The target is a winged helix-turn-helix transcriptional regulator from Ectothiorhodospiraceae.

Target sequence: MSPPLEKDASRGTMSEPLQQFLTYRLACVQARLNRQARRILSRNFGITLNEWRVLALVADSKETSSRSLTEISTMDKGLVSRTIKALVKAGLLQGRANAADHRQYLWSPTPKGRVLYEAALPVMRKRQRYLRASLSQAQLHHLQSALSALEAAAEKTDF

Starting minibinder: SFRGMVMYMLATVDGVNSGKINLAQLKKIVEDLEKKMKKTDSEGLKAVFRALKRHYDDVKAAAQ

In silico complex, binder last:
Amino acid sequence: MSPPLEKDASRGTMSEPLQQFLTYRLACVQARLNRQARRILSRNFGITLNEWRVLALVADSKETSSRSLTEISTMDKGLVSRTIKALVKAGLLQGRANAADHRQYLWSPTPKGRVLYEAALPVMRKRQRYLRASLSQAQLHHLQSALSALEAAAEKTDF
Amino acid sequence: SFRGMVMYMLATVDGVNSGKINLAQLKKIVEDLEKKMKKTDSEGLKAVFRALKRHYDDVKAAAQ
């Protein structure tokens, strides 16, 4: 016989609207922040947010494999692959076979991709400064600590 | 405008890569842009120009 459902005293959780759940609030904030970034990147540079993320990660390294991009970006493999293809089609990334592992491509910016990255980076850095300035130092410290705690909590499903 | 200047510099790179802009034309474009960069306070435009200038230097060196 399976044990009954958890019987803790979650009175506040049962009365709490879904819109007040931490997970819902975080998703909404992320969606709004992503919308802002998409508008800035589209209006000024004609690229998507995912294209910016991949281009920036590649430009920040000498050469980067698709496997490394998947690991670093937290994007799934399919999205990384489609984003790389879009960047190649736009002339922003170039690839070469990895001499040590022929199944793997190494990605680097084209000259056009480097120019675009250098143009977008200060705009995105200004956005970051604006967002940080919208928070007090105490708020920023508490936010960073809270995010770390949630990341750790997210590792468990047997609560 | 900022976007207009960025798009111009990107189009210049495209033109060099396609062969539509030769080395003499690229030199002229870079020289004209360098003068404009001295008059602007835009860190973004200066960074884009430096990337274009590096590409020009590489193309020039390869043609030597």

All structures and binding outcomes described here were predicted computationally, and none was measured.

## Round 1: Gly44 to Arg

The first edit changed Gly44, in the binder's third helix, to Arg. The starting design, which served as the parent, had no reliable docked position, so the glycine had no known contacts. The modelled interface after the edit was about as stable as before. The arginine lay against the target's Pro122, apparently to little effect, and was not kept.

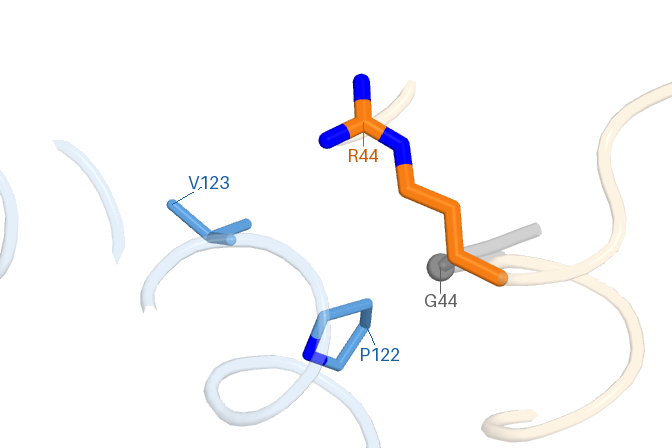
Gly44 to Arg near the target's Pro122 and Val123, with the old residue in gray, the new one in orange and target residues in blue. Each close-up shows one of several predicted models, with close polar atoms joined by dashes; the text counts only contacts that most of the models share.

## Round 2: Val13 to Gln and Ala51 to Val

Two binder residues without known contacts changed together: Val13 to Gln in the first helix and Ala51 to Val in the third. With both in the sequence, predicted affinity was lower. The binder's placement stayed uncertain, and either the added polarity or the added bulk could have been responsible.

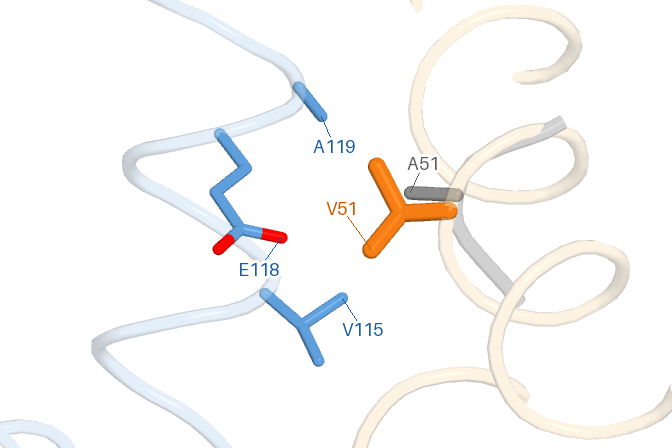
Ala51 to Val near the target's Val115, Glu118 and Ala119, with the old binder overlaid on the new pose.

## Round 3: Val13 to Ala and Ala47 to Glu

On the same loosely placed parent, Val13 went to Ala and Ala47, in the third helix, went to Glu. As a result, some predicted affinity was lost. One edit trimmed a nonpolar side chain and the other added a negative charge, but no dependable complex emerged to show which mattered.

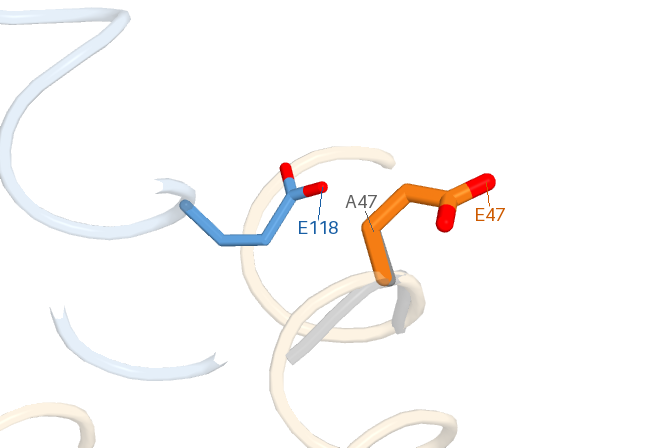
Ala47 to Glu near the target's Glu118, with the old binder superimposed on the new pose.

## Round 4: Ala51 to Leu

Binder Ala51, still without an identified partner, was changed on its own to Leu. Built into the parent, this edit loosened predicted binding. The docking remained unresolved, but here the loss could be traced to one position, where a larger nonpolar side chain was no help.

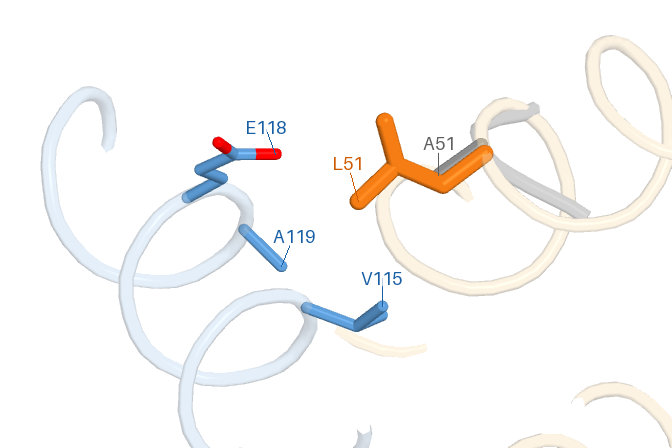
Ala51 to Leu near the target's Val115, Glu118 and Ala119, with the old binder laid over the new pose.

## Round 5: Val13 to Asn and Asp14 to Ser

Two neighbors in the first helix changed, Val13 to Asn and Asp14 to Ser, neither with established contacts. The modelled interface came out less stable, and its geometry was still unclear. The pair removed both a nonpolar side chain and a negative charge. All three replacements of Val13 had now fared worse, but each came with a second edit.

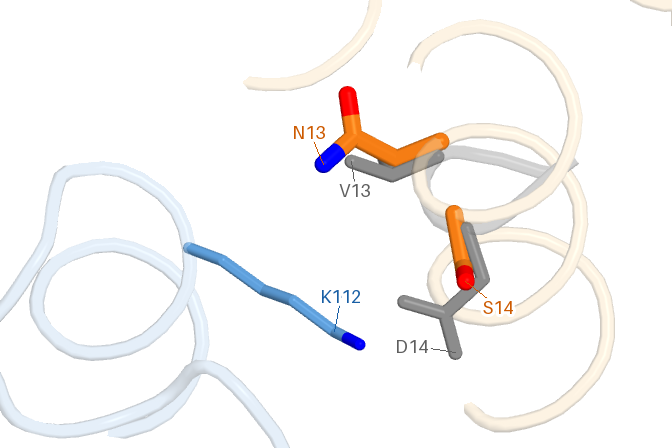
Val13 to Asn and Asp14 to Ser near the target's Lys112, with the old binder overlaid on the new pose.

## Round 6: Ala51 to Ile

Next, Ala51 of the unchanged parent became Ile. Once it was in the sequence, expected affinity fell, again without a trustworthy pose. Val, Leu and Ile are all bulkier than Ala, so a shortage of room at position 51 would fit all three results.

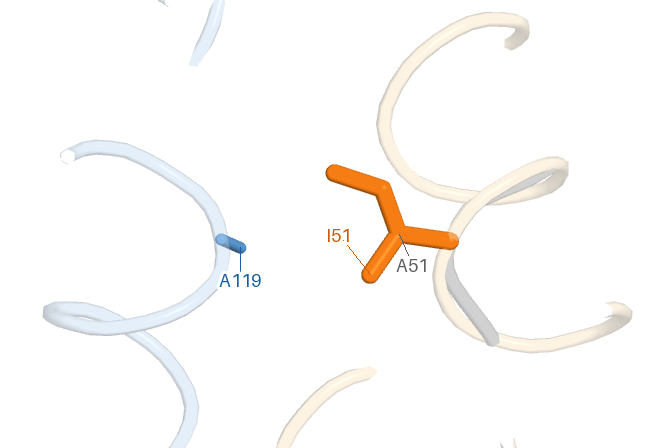
Ala51 to Ile near the target's Ala119, with the old binder superimposed on the new pose.

## Round 7: Val6 to Ala

Val6, a first-helix residue with no assignable contacts, was shortened to Ala. Predicted affinity was essentially neither gained nor lost. With the binder still unsettled on the target, this said little about what the position needed, and the valine stayed.

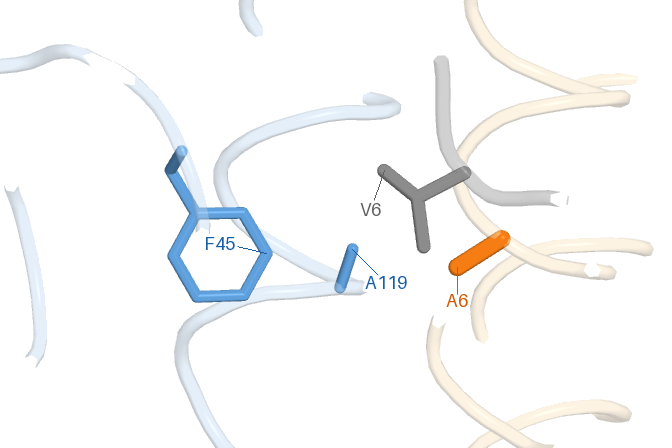
Val6 to Ala near the target's Phe45 and Ala119.

## Round 8: Met37 to Ala

Met37, in the binder's second helix, also had no known partner when it was changed to Ala. The edit tightened predicted binding greatly, and this design became the parent.

The binder now had a credible pose, yet Ala37 made no consistent contact with the target, so the effect was presumably indirect. Alanine favors helices, and removing the long methionine may have let the binder's own helices fit together differently.

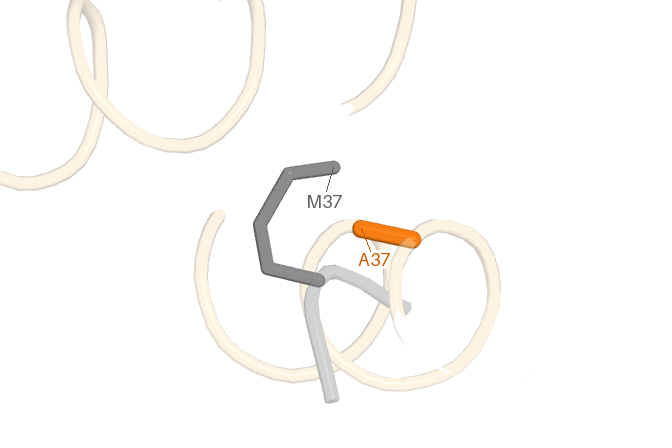
Met37 to Ala, with no target residue near enough to show.

## Round 9: Ala24 to Lys

Ala24, in the second helix and clear of the target, was changed to Lys. The modelled interface was roughly as stable as the parent's. The lysine found no lasting partner on the target either, which probably explains why its charge mattered so little. It was not carried forward.

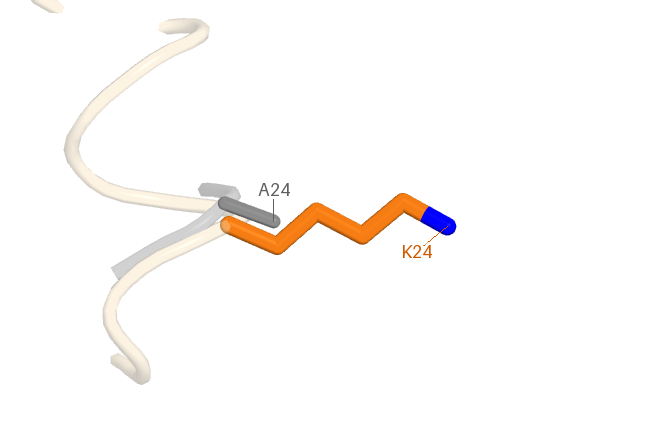
Ala24 to Lys, with no target residue in drawing range.

## Round 10: Val48 to Ile

Val48, in the third helix, only grazed the target's Ala119. Once it was changed to Ile, predicted affinity was higher, and the edit joined the parent. The isoleucine made the same glancing contact, so the interface offered no clear explanation for the gain.

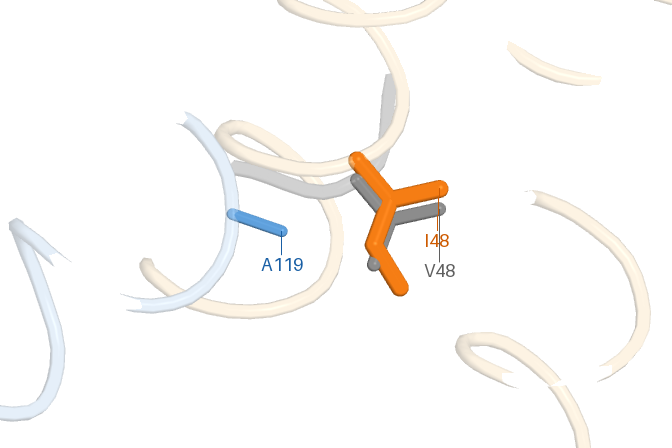
Val48 to Ile near the target's Ala119.

## Round 11: Arg54 to Glu

Arg54, further along the third helix, rested against the target's Glu118 and formed a salt bridge with it. It was changed to Glu, and a large amount of predicted affinity was lost. The new side chain put a negative charge close to Glu118, most likely turning attraction into repulsion. The parent kept its arginine.

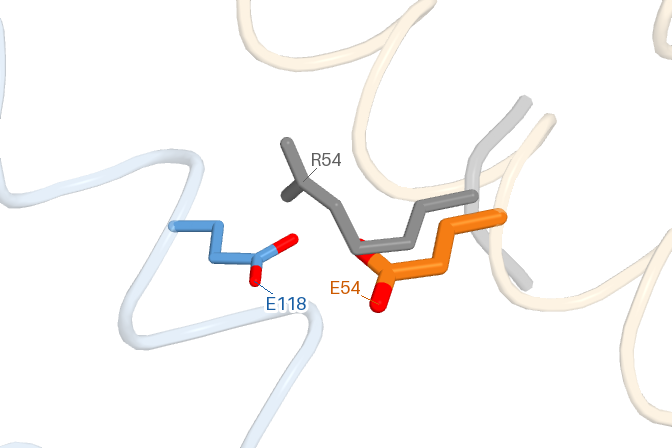
Arg54 to Glu beside the target's Glu118.

## Round 12: Leu26 to Phe

Leu26, a second-helix residue with no regular target contact, was changed to Phe. The edit strengthened predicted binding and was carried forward. Phe26 stayed off the target too, but the binder's His55 gained a contact with the target's Pro111. The larger ring may have adjusted the binder's internal packing and shifted the third helix.

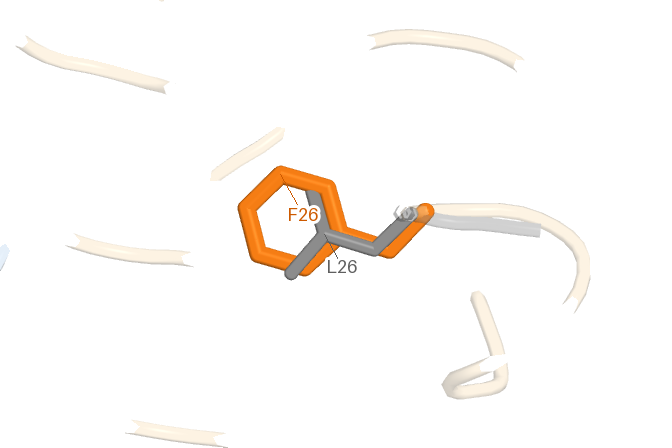
Leu26 to Phe, with no target residue close enough to appear.

## Round 13: Leu10 to Ala

Leu10, in the first helix, leaned on the target's Lys112. After it was changed to Ala, the modelled interface was far less stable, and the edit was dropped.

Ala10 still touched Lys112, and the binder's Met9 picked up the target's Leu116, so the contacts alone did not explain the loss. A methyl group buries much less nonpolar surface than leucine does, which may have been the real cost.

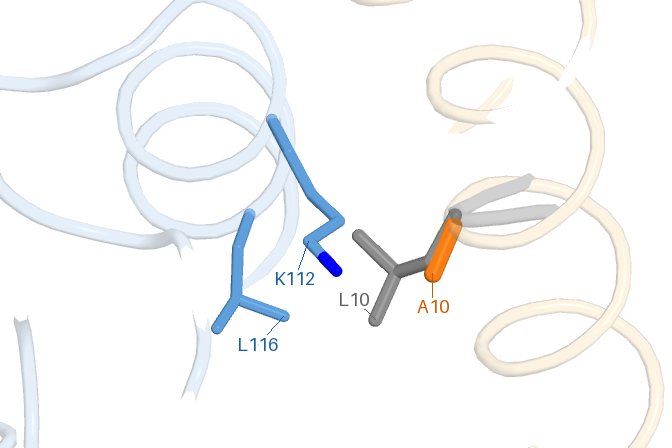
Leu10 to Ala near the target's Lys112 and Leu116.

## Round 14: Glu31 to Lys

Glu31, in the second helix, had no persistent contact with the target and was changed to Lys. With the lysine in place, expected affinity was about the same, so the parent stood. Lys31 also stayed out of the interface, where reversing a charge evidently mattered far less than at position 54.

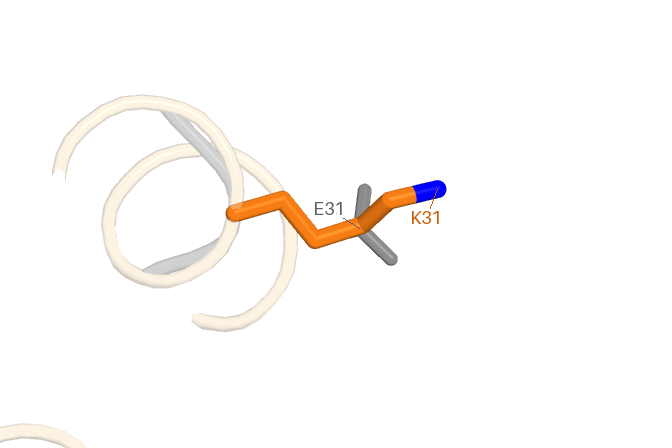
Glu31 to Lys, with no target residue nearby to draw.

## Round 15: Ile48 to Gly and His55 to Phe

Two third-helix residues changed together. Ile48, which brushed the target's Ala119, went to Gly, and His55, which lay against the target's Pro111 and Val115, went to Phe. Predicted affinity rose as a result, and both edits entered the parent.

Gly48 lightly touched the target's Val115, Glu118 and Ala119, while Phe55 kept only Pro111. The first helix also changed partners: binder Phe2, Met7 and Leu10 gained the target's Val123, Phe45 and Val115, respectively. Binder Met9 lost Val115 and Ala119, and binder Arg3 lost a hydrogen bond to the backbone of the target's Ser42.

The binder seems to have reseated itself. Less bulk at 48 could have allowed that, and an aromatic ring suits a proline partner, but neither edit could be credited alone.

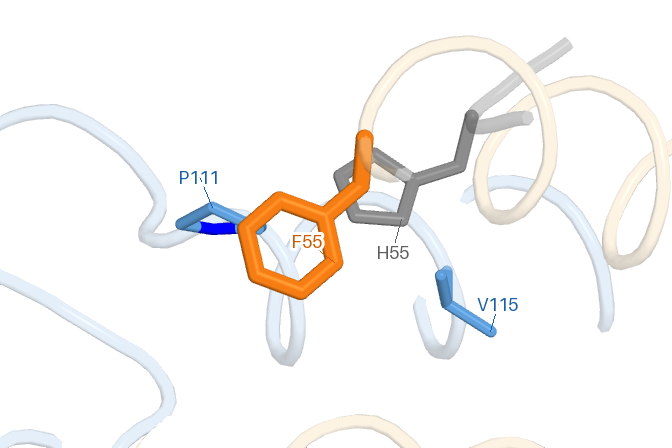
His55 to Phe near the target's Pro111 and Val115.

## Round 16: Gly48 to Ala

Gly48, in light contact with the target's Val115, Glu118 and Ala119, was changed to Ala. The edit roughly preserved predicted binding, and the parent kept its glycine. Ala48 packed against the target's Ala119, and binder Val6 and Met9 gained the target's Ala119 and Val115. There appeared to be room for a methyl group, though the extra contacts brought no clear benefit.

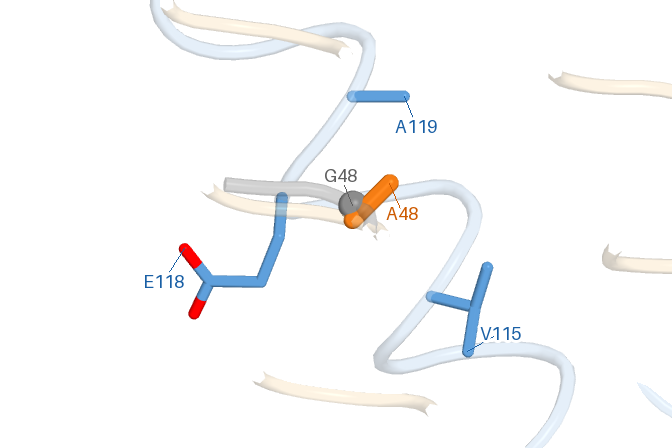
Gly48 to Ala near the target's Val115, Glu118 and Ala119.

## What the target wants

The best design came from round 15 and carried Leu26 to Phe, Met37 to Ala, Val48 to Gly (by way of Ile) and His55 to Phe. It had a confidently modelled interface and far better predicted binding than the start.

Final sequence: SFRGMVMYMLATVDGVNSGKINLAQFKKIVEDLEKKAKKTDSEGLKAGFRALKRFYDDVKAAAQ

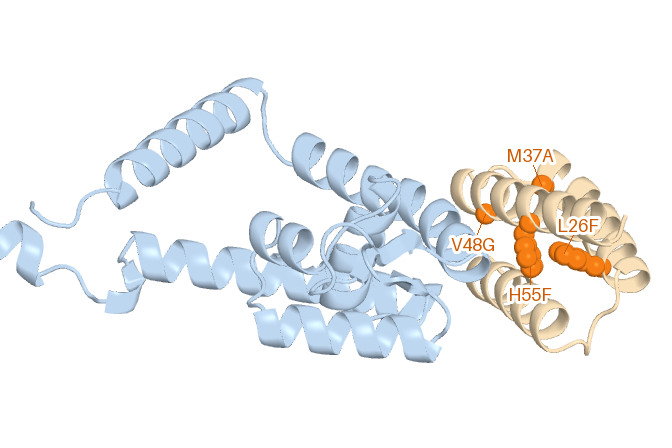
The final complex, with the target in pale blue, the binder in pale orange and side chains that differ from the start as orange spheres.

The predictions favored a binder that laid its first and third helices on a largely nonpolar patch, with complementary charges alongside. In the first helix they favored a substantial hydrophobic side chain at 10, where Leu covered the target's Lys112, Val115 and Leu116. Binder Phe2, Val6 and Met7 gathered around the target's Phe45, and Arg3 hydrogen-bonded to the backbone of the target's Arg43. Binder Val13 and Asp14 met the target's Lys112, the latter through a salt bridge, though neither was tested alone.

In the third helix they favored Arg at 54, paired with the target's Glu118, and small Ala at 51, against the target's Arg114, Val115 and Glu118. Binder Leu52 sat on the target's Val115 and Phe55 on its Pro111. With Phe55 present, Gly and Ala did equally well at 48. Away from the interface, Ala37 and Phe26 were favored, probably for shaping the binder itself.

The predictions argued against shrinking Leu10 or putting an acid at 54. More tentatively, they also disfavored bulk at 51 and an acid at 47, which likewise ended up against the target's Glu118 but was only tried alongside another edit.